The target is a hydrogenase formation chaperone of the HypC/HybG/HupF family from Gammaproteobacteria, and the binder is an antibody Fv with a heavy and a light chain.

Target sequence: MCLGIPAKVISILDKENGTALVETGGVRREACVSLLSLQGKSINDLIGEWVLLHVGFAMAIIDQQEALDTLALIASLDGIDANND

Starting design: VH: EVQLQESGPSLVKPSQTLSLTCSVTGDSDPGVEYSWIRKFPGNKLEYMGYIFYSGETQYHPSLKSRISITRDTSKNQYYLQLNSVTTEDTATYYCARGTGEYWGQGTSVTVSS VL: DIVLTQSPATLSVTPGDSVSLSCRASQSVFKLLHWYQQKSHESPRLLIKYSDKLESGIPSRFSGSGSGTDFTLSINSVETEDFGMYFCQQDMSFPFTFGGGTKLEIK

Predicted structure:
């Protein structure tokens, strides 16, 4: 269940090697998207999609509502631990 | 191909709201972010915020209480609204697309009584 | 906020000289660092994205290098149209920030 973090695909950095720029919570990082099944779509069609990241790899495309719900849950858990560092 | 053009008033009085429009032509890619950036006198650039095609926005923390970035998808226009302006908001305002591959020409705004 | 410190503030050169402009980040931005040129009364123009990727349409005399905190923009054999302001920008962590700029001027 907590195996990955939702991230939005911002752009494709390298189409040949399957590298994308993704964003979660205002922080951007590089991620490998080469493991995703595109089912005949272009890698550029990932732009604007949400993916589930695990250790720098996108493991699945998830729908936006699912991603937002997951991020809201993560944020609420941080609020429960508000005195944590 | 992609062209951006800012429009709006060049003079705004303190405490009023600054409203600017970025008109975009030649861009049909819905997966792109649009940004507002301003350049103060003295060549200091500030990234004010962005809007992604899904409607998600991020605003500079110092502006969050008084900034709004919105989009009209039918007109392919992006809007900046900055409330309660002061003379320190005097700057040239730009809209930009993506990583800054395309910029508007900029619009100079003076906040003065 | 990630602070980008550019040096030198002003660089005076003769056309034909080769120059290097520095941008130092207060914390790692990995390779999410971009270089812009801005001439008087013009909008910024993207030169280099992601530290070392030359933007389409930009002359090959421009190049970039670096990762983490130390970045360099190099201009091999400066031409008269190259004079103006140069800014670095990071988009790794919001708020995204610009450096203070380097003015490249003749002489």
């Amino acid at each position: 269940m907590c195996l990955g973090i939702p991230a939005k695909v911002i752009s494709i950095l390298d189409k040949e090697n399957g590298t994308a720029l993704v964003e979660t919570g205002g922080v951007r990082r590089e991620a490998c998207v080469s493991l995703l099944s595109l089912q005949g779509k272009s890698i550029n069609d990932l732009i604007g999609e949400w993916v589930l990241l695990h250790v720098g790899f996108a493991m699945a495309i998830i729908d936006q509502q699912e991603a937002l719900d997951t991020l809201a849950l993560i944020a609420s858990l941080d609020g429960i631990d508000a005195n944590n560092d | 191909e992609v062209q951006l053009q800012e429009s709006g008033p060049s003079l705004v009085k303190p405490s009023q709201t600054l409203s600017l429009t970025c008109s975009v032509t030649g861009d049909s890619d819905p997966g792109v972010e649009y940004s507002w950036i301003r350049k103060f006198p003295g060549n200091k650039l500030e990234y004010m915020g962005y809007i992604f095609y899904s409607g998600e926005t991020q605003y500079h923390p110092s502006l969050k209480s008084r900034i709004s970035i919105t989009r009209d998808t039918s007109k392919n226009q992006y809007y900046l609204q900055l409330n309660s302006v002061t003379t320190e908001d005097t700057a040239t305002y730009y809209c930009a697309r993506g990583t800054g591959e395309y910029w508007g020409q900029g619009t100079s705004v003076t906040v003065s009584s | 906020d990630i602070v980008l410190t550019q040096s030198p503030a002003t660089l005076s050169v003769t056309p034909g000289d080769s120059v290097s402009l520095s941008c130092r980040a207060s914390q790692s931005v990995f390779k999410l660092l971009h270089w812009y040129q801005q001439k008087s009364h013009e909008s910024p123009r993207l030169l280099i994205k992601y530290s070392d990727k030359l933007e389409s349409g930009i002359p090959s005399r421009f190049s970039g290098s670096g990762s983490g905190t130390d970045f360099t923009l190099s201009i091999n054999s400066v031409e008269t149209e190259d004079f103006g302001m140069y800014f670095c920008q990071q988009d790794m962590s919001f708020p995204f920030t610009f450096g203070g700029g380097t003015k490249l001027e003749i002489k």

Everything below, structures and outcomes alike, is computed rather than measured: the rankings are in silico predictions of binding, taken from a model's own score for the interface. Residues are numbered sequentially along each chain, not by an antibody numbering scheme.

## Step 1: light L32V

The first mutation, light L32V, shortens a hydrophobic side chain in CDR-L1. The calculation ranks it level with the starting design, which therefore remains the incumbent. Light Leu32 packs against Leu21 and Arg28 of the target; Val32 keeps the contact with Leu21 but loses the one with Arg28. Elsewhere in the model, heavy Glu56 loses its salt bridge (a pairing of opposite charges) with target Lys8, while light Lys53 gains a hydrogen bond to the backbone of target Leu13. A likely reading is that Val is still hydrophobic enough to suit Leu21, with the other gains and losses roughly cancelling.

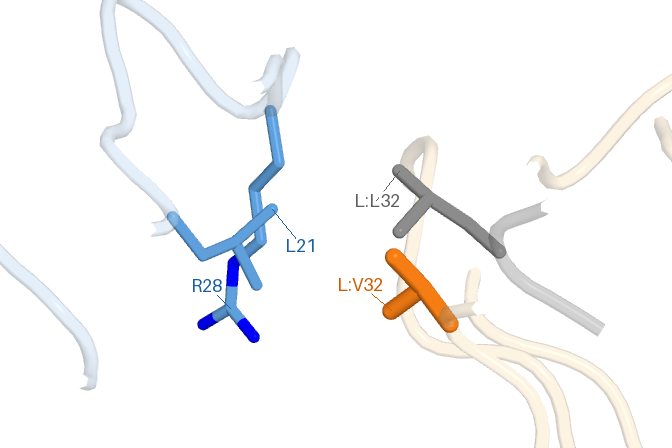
Light L32V beside target residues Leu21 and Arg28, with the old side chain in gray, the new one in orange and the target's residues in blue. Each close-up shows one of several predicted models, with close polar atoms joined by dashes; the text follows the consensus of the predictions, so the two can differ.

## Step 2: heavy G31L, Y50Q and E56I

Three heavy-chain mutations arrive together: G31L in CDR-H1, and Y50Q and E56I in CDR-H2. The calculation strongly disfavors the combination, and the incumbent stands. In the incumbent, Gly31 makes only slight contact with target Ile10 and Ile47, Tyr50 hydrogen-bonds to Glu23, and Glu56 forms a salt bridge with Lys8 even though the like-charged Glu23 is close by. The model finds no reliable placement for the variant, so its new contacts cannot be described. One plausible factor is that Ile56 has no charge to offer Lys8, but the three changes cannot be separated.

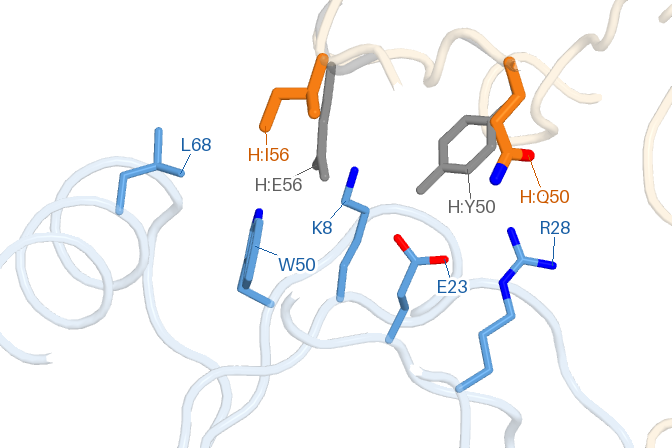
Heavy Y50Q and E56I, laid onto the earlier design's pose, near target residues Lys8 and Glu23.

## Step 3: light L32D

Light position 32 changes again, this time from Leu to Asp. The mutation ranks far lower than the incumbent and is not carried forward. The leucine's contacts are those seen in step 1, with target Leu21 and Arg28, and the model gives no trustworthy pose for the aspartate. The probable problem is a negative charge set against hydrophobic Leu21, which the nearby positive charge of Arg28 does not appear to make up for. Val, which keeps the hydrophobic character, costs nothing at the same position.

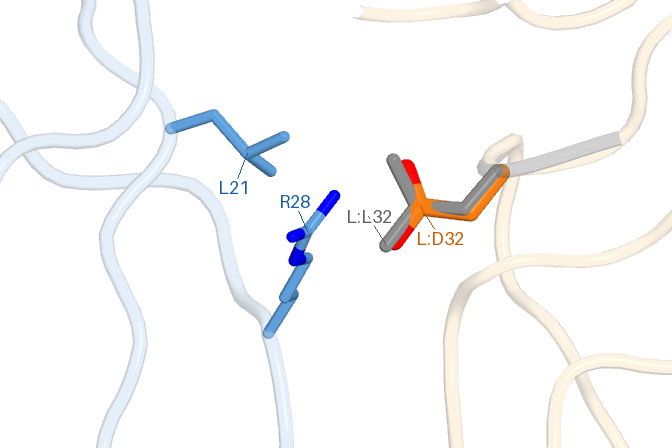
Light L32D, laid onto the earlier design's pose, near target residues Leu21 and Arg28.

## Step 4: heavy E33D

Heavy E33D, in CDR-H1, keeps the negative charge but shortens the side chain that carries it. It is predicted to weaken binding, and the incumbent is unchanged. Heavy Glu33 forms a salt bridge with target Arg28; for Asp33 the model reaches no dependable pose. Since the charge is the same, the likely fault is length: the shorter acid may not reach Arg28 as well.

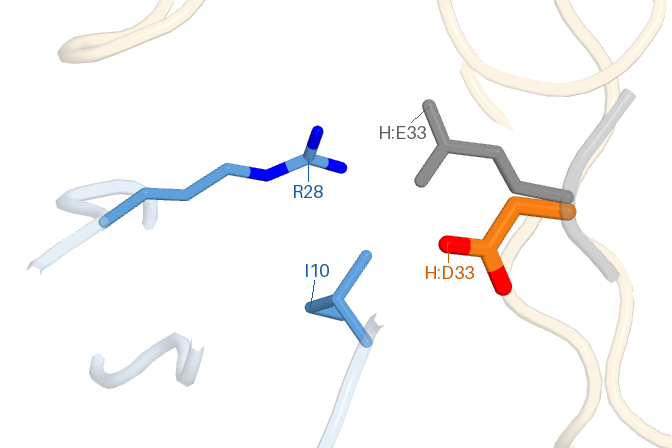
Heavy E33D, laid onto the earlier design's pose, near target residues Ile10 and Arg28.

## Step 5: heavy E33S

At the same heavy position, E33S replaces the acid with a small, neutral, polar residue. Binding is predicted to weaken by a large margin, more than with Asp, and the incumbent holds. The salt bridge to target Arg28 is again what is at stake, and again the variant's pose is too uncertain to read. Serine has no charge with which to pair with Arg28, which probably accounts for the steeper fall.

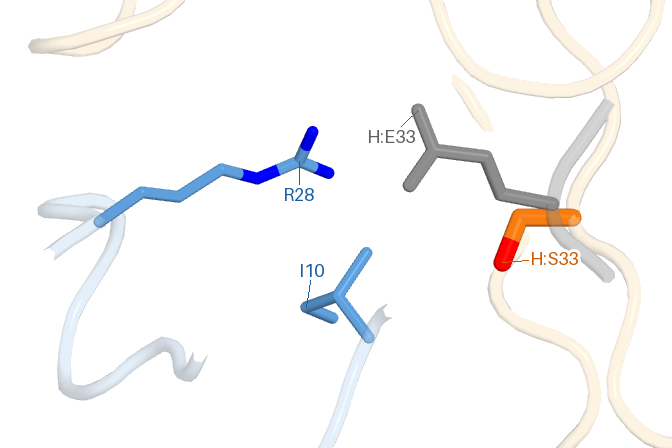
Heavy E33S, laid onto the earlier design's pose, near target residues Ile10 and Arg28.

## Step 6: heavy F52V

Heavy F52V swaps a large aromatic side chain in CDR-H2 for a small aliphatic one. The calculation ranks it far lower, so Phe52 stays. In the incumbent, Phe52 lies against target Lys8, Ile10 and Gly48, bridging several strand residues at once. Val is also hydrophobic, so the loss probably comes from size: it offers much less surface to cover the same patch. The model's placement of the variant is not firm enough to show which contacts survive.

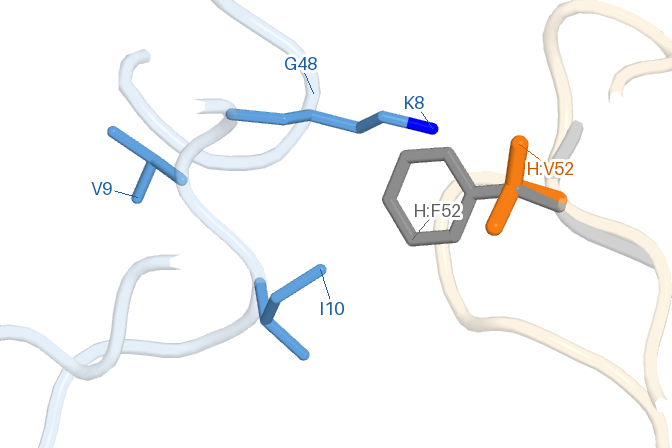
Heavy F52V, laid onto the earlier design's pose, near target residues Lys8, Val9, Ile10 and Gly48.

## Step 7: light Y50N and D91P

Two light-chain mutations come as a pair: Y50N in CDR-L2 and D91P in CDR-L3. Together they are heavily disfavored, and neither is kept. Tyr50 packs on target Leu13, while Asp91 forms a salt bridge with Arg28. Asn is smaller and more polar than Tyr, and Pro carries no charge, so both contacts are plausibly harmed. With no reliable pose and no single-mutation test, the blame cannot be divided.

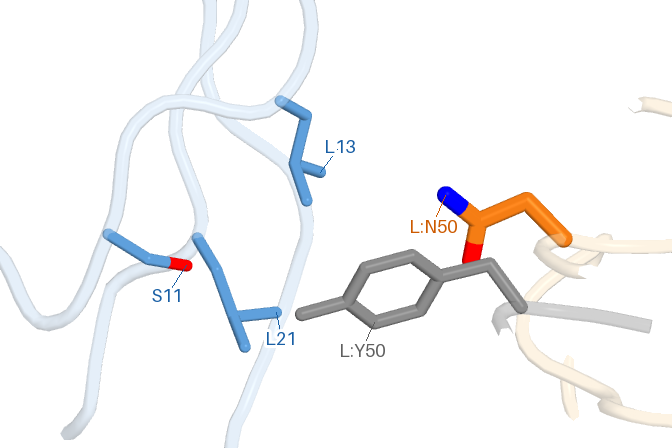
Light Y50N near target residues Ser11, Leu13 and Leu21.

## Step 8: light L32G, D91Y and S93D

This step combines light L32G in CDR-L1 with D91Y and S93D in CDR-L3. The trio ranks lower than the incumbent, which is retained. Gly32 has no side chain to lay against target Leu21 and Arg28, Tyr91 lacks the charge that Asp91 pairs with Arg28, and Ser93 has only slight contact with Gly26 and Val27 to begin with. The loss of hydrophobic surface at position 32 is a reasonable suspect, but the variant's pose is unresolved and no mutation is isolated.

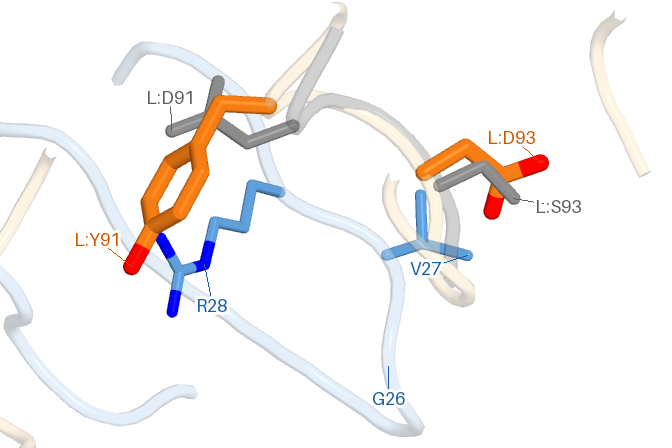
Light D91Y and S93D, laid onto the earlier design's pose, near target residues Gly26, Val27 and Arg28.

## Step 9: light M92H

Light M92H, in CDR-L3, replaces a flexible hydrophobic side chain with a polar aromatic one. It is predicted to strengthen binding and becomes the new incumbent. Met92 meets target Arg28 through a hydrogen bond between the two backbones. His92 keeps that bond, and its side chain adds another to the backbone of Arg28. The extra bond is the likely source of the gain, because methionine's side chain is poorly suited to hydrogen bonding.

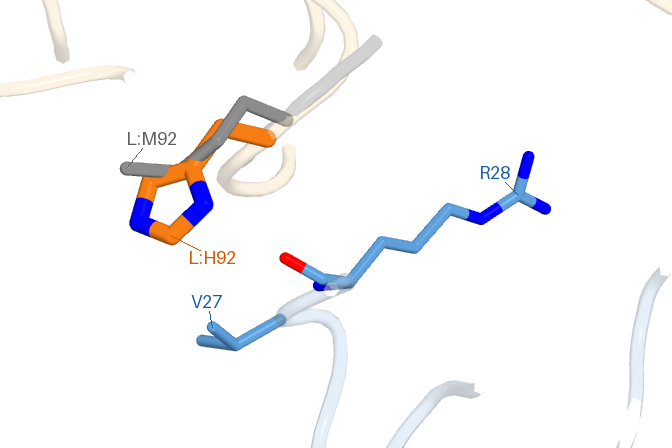
Light M92H near target residues Val27 and Arg28.

## Step 10: heavy Y50T and light F96L

One mutation falls in each chain: heavy Y50T in CDR-H2 and light F96L in CDR-L3. The pair ranks far below the incumbent and is dropped. Heavy Tyr50 hydrogen-bonds to target Glu23, and light Phe96 packs on Arg28. Both replacements are smaller and neither is aromatic, which may leave each site underfilled. The model settles on no clear pose, and the two effects remain entangled.

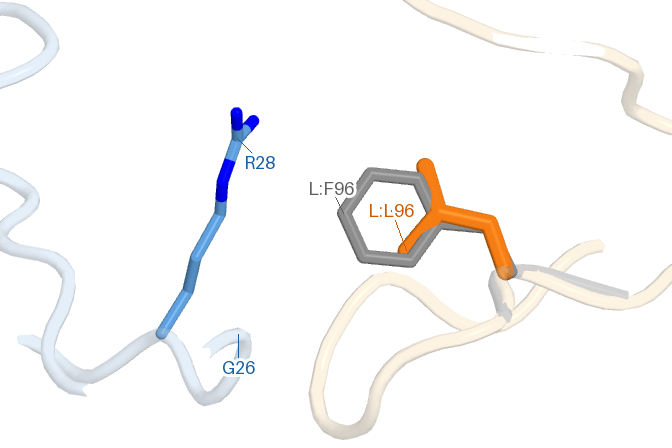
Light F96L, laid onto the earlier design's pose, near target residues Gly26 and Arg28.

## Step 11: heavy V32I and light S93K

Heavy V32I in CDR-H1 is paired with light S93K in CDR-L3. The calculation favors the pair, and both mutations enter the incumbent. The contacts do not explain why: heavy residue 32 has no steady contact with the target before or after, and light residue 93 only grazes Gly26 and Val27 in both forms. Nor can the gain be assigned to one mutation rather than the other.

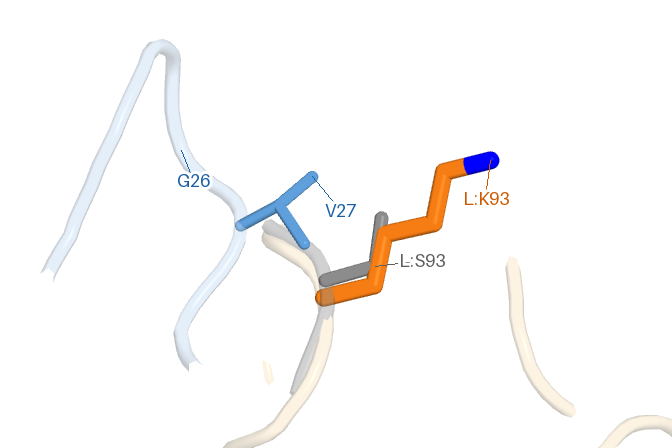
Light S93K near target residues Gly26 and Val27.

## Step 12: light D91Q

Light D91Q exchanges an acid in CDR-L3 for its neutral, slightly longer amide relative. This single mutation ranks higher, and Gln91 is carried forward. The starting design pairs Asp91 with target Arg28 in a salt bridge, but in the incumbent of this step that pairing is gone and Asp91 touches Arg28 only lightly. Gln91 does much the same. Little is therefore given up with the charge, though the contacts do not show where the improvement comes from.

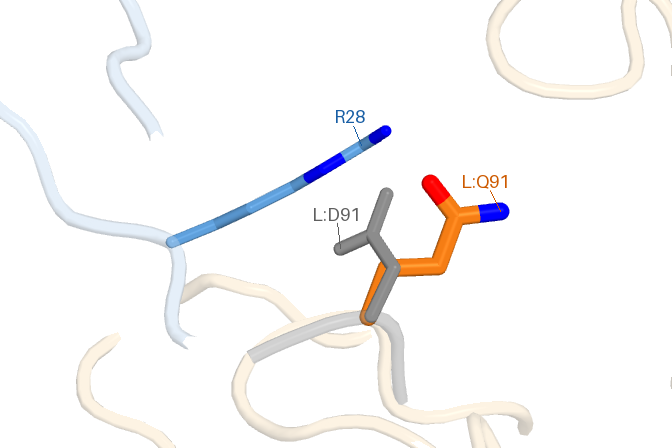
Light D91Q near target residue Arg28.

## Step 13: heavy G55E and T99D, light F96W

Three mutations are made at once: heavy G55E in CDR-H2, heavy T99D in CDR-H3 and light F96W in CDR-L3. The set is predicted to strengthen binding and becomes the incumbent. Neither heavy Glu55 nor Asp99 has a steady contact with the target. Light Trp96 still packs on Arg28, as Phe96 does, and offers a larger aromatic surface. Elsewhere, light Tyr50 gains a hydrogen bond to Ser11 and packing on Leu21, and heavy Ile32 now packs on Gly48. These changes fit the better ranking, but no one mutation can claim it.

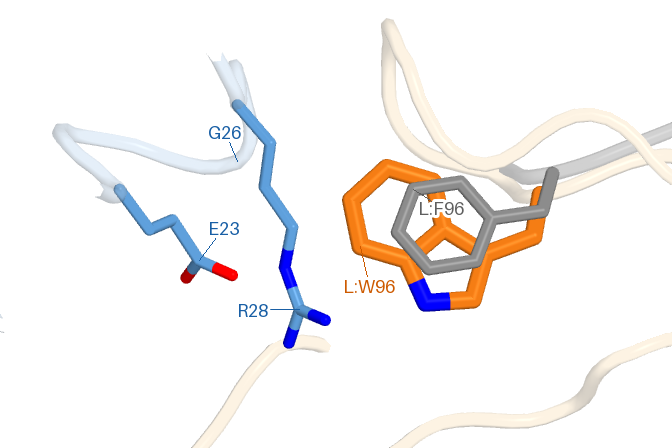
Light F96W near target residues Glu23, Gly26 and Arg28.

## Step 14: heavy I32T, E33K and E56H

All three mutations here are in the heavy chain: I32T and E33K in CDR-H1, and E56H in CDR-H2. The calculation puts the combination far below the incumbent, which stays in place. There, Ile32 packs on target Ile10, Ile47 and Gly48, Glu33 holds its salt bridge with Arg28, and Glu56 pairs with Lys8 while hydrogen-bonding to Gln64. Lys33 would set a positive charge against positive Arg28, a probable source of repulsion. The pose is unreliable, however, and the other two mutations may contribute.

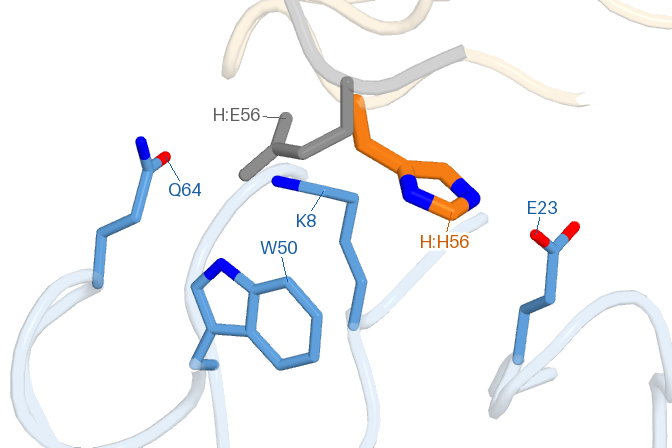
Heavy E56H, laid onto the earlier design's pose, near target residues Lys8, Glu23, Trp50 and Gln64.

## Step 15: heavy Q58E, light Y50L and W96Y

The last combination joins heavy Q58E in CDR-H2 with light Y50L in CDR-L2 and light W96Y in CDR-L3. It is strongly disfavored, and the incumbent is kept. Heavy Glu58 loses the contact that Gln58 makes with target Gly26. Light Leu50 still packs on Leu13 but gives up Leu21 and the hydrogen bond to Ser11, which a leucine side chain cannot form. Light Tyr96 continues to pack on Arg28 and even gains a hydrogen bond to it, so that position shows no obvious loss. The shares of the three remain unknown.

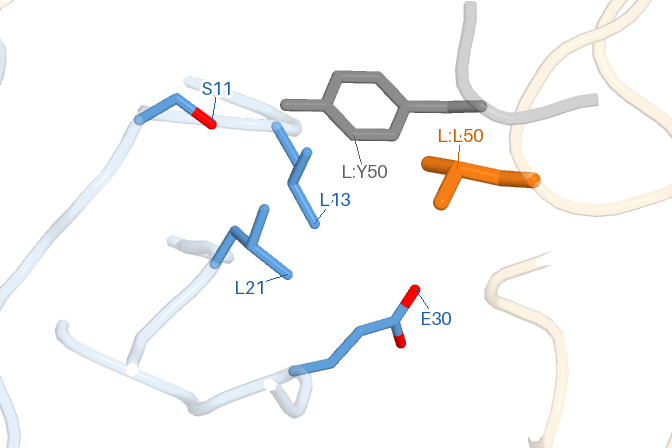
Light Y50L near target residues Ser11, Leu13, Leu21 and Glu30.

## The final design

The best design is the incumbent from step 13. It carries heavy V32I, G55E and T99D with light D91Q, M92H, S93K and F96W, and it ranks far higher than the starting design.

Final design: VH: EVQLQESGPSLVKPSQTLSLTCSVTGDSDPGIEYSWIRKFPGNKLEYMGYIFYSEETQYHPSLKSRISITRDTSKNQYYLQLNSVTTEDTATYYCARGDGEYWGQGTSVTVSS VL: DIVLTQSPATLSVTPGDSVSLSCRASQSVFKLLHWYQQKSHESPRLLIKYSDKLESGIPSRFSGSGSGTDFTLSINSVETEDFGMYFCQQQHKFPWTFGGGTKLEIK

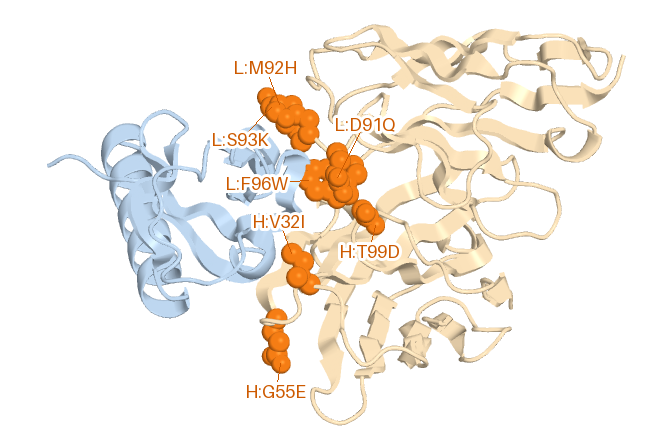
The whole final complex, with the target in pale blue, the binder in pale orange and the side chains that differ from the start as orange spheres.

## What this target wants from a binder

The predictions favor a binder built around target Arg28. Heavy position 33 calls for Glu: Asp ranks lower and Ser much lower, so both charge and length seem to matter. Light 92 favors His, whose side chain adds a hydrogen bond to the backbone of Arg28. Light 91 does better with neutral Gln than with Asp. At light 96 a large aromatic looks suitable, with Trp in the best design, though Leu and Tyr were tried only in combinations.

Against the strands, heavy 52 needs the breadth of Phe, and Val is a poor substitute. Light 32 should stay hydrophobic: Leu and Val rank alike, while Asp is strongly disfavored. Tyr at heavy 50, facing Glu23, and Tyr at light 50, facing Ser11, Leu13 and Leu21, both belong to the best design. Their replacements failed only in company, so the case for them is suggestive.

The same caution applies to Glu at heavy 56, which pairs with Lys8. Losing that salt bridge in step 1 did not lower the ranking, yet both combinations that replaced the residue fared badly. Ile at heavy 32 and Lys at light 93 are favored as a pair, without a clear reason from their contacts. Above all, the predictions advise against placing an acid beside Leu21 or trimming the side chains that reach Arg28 and the Lys8–Ile10 strand.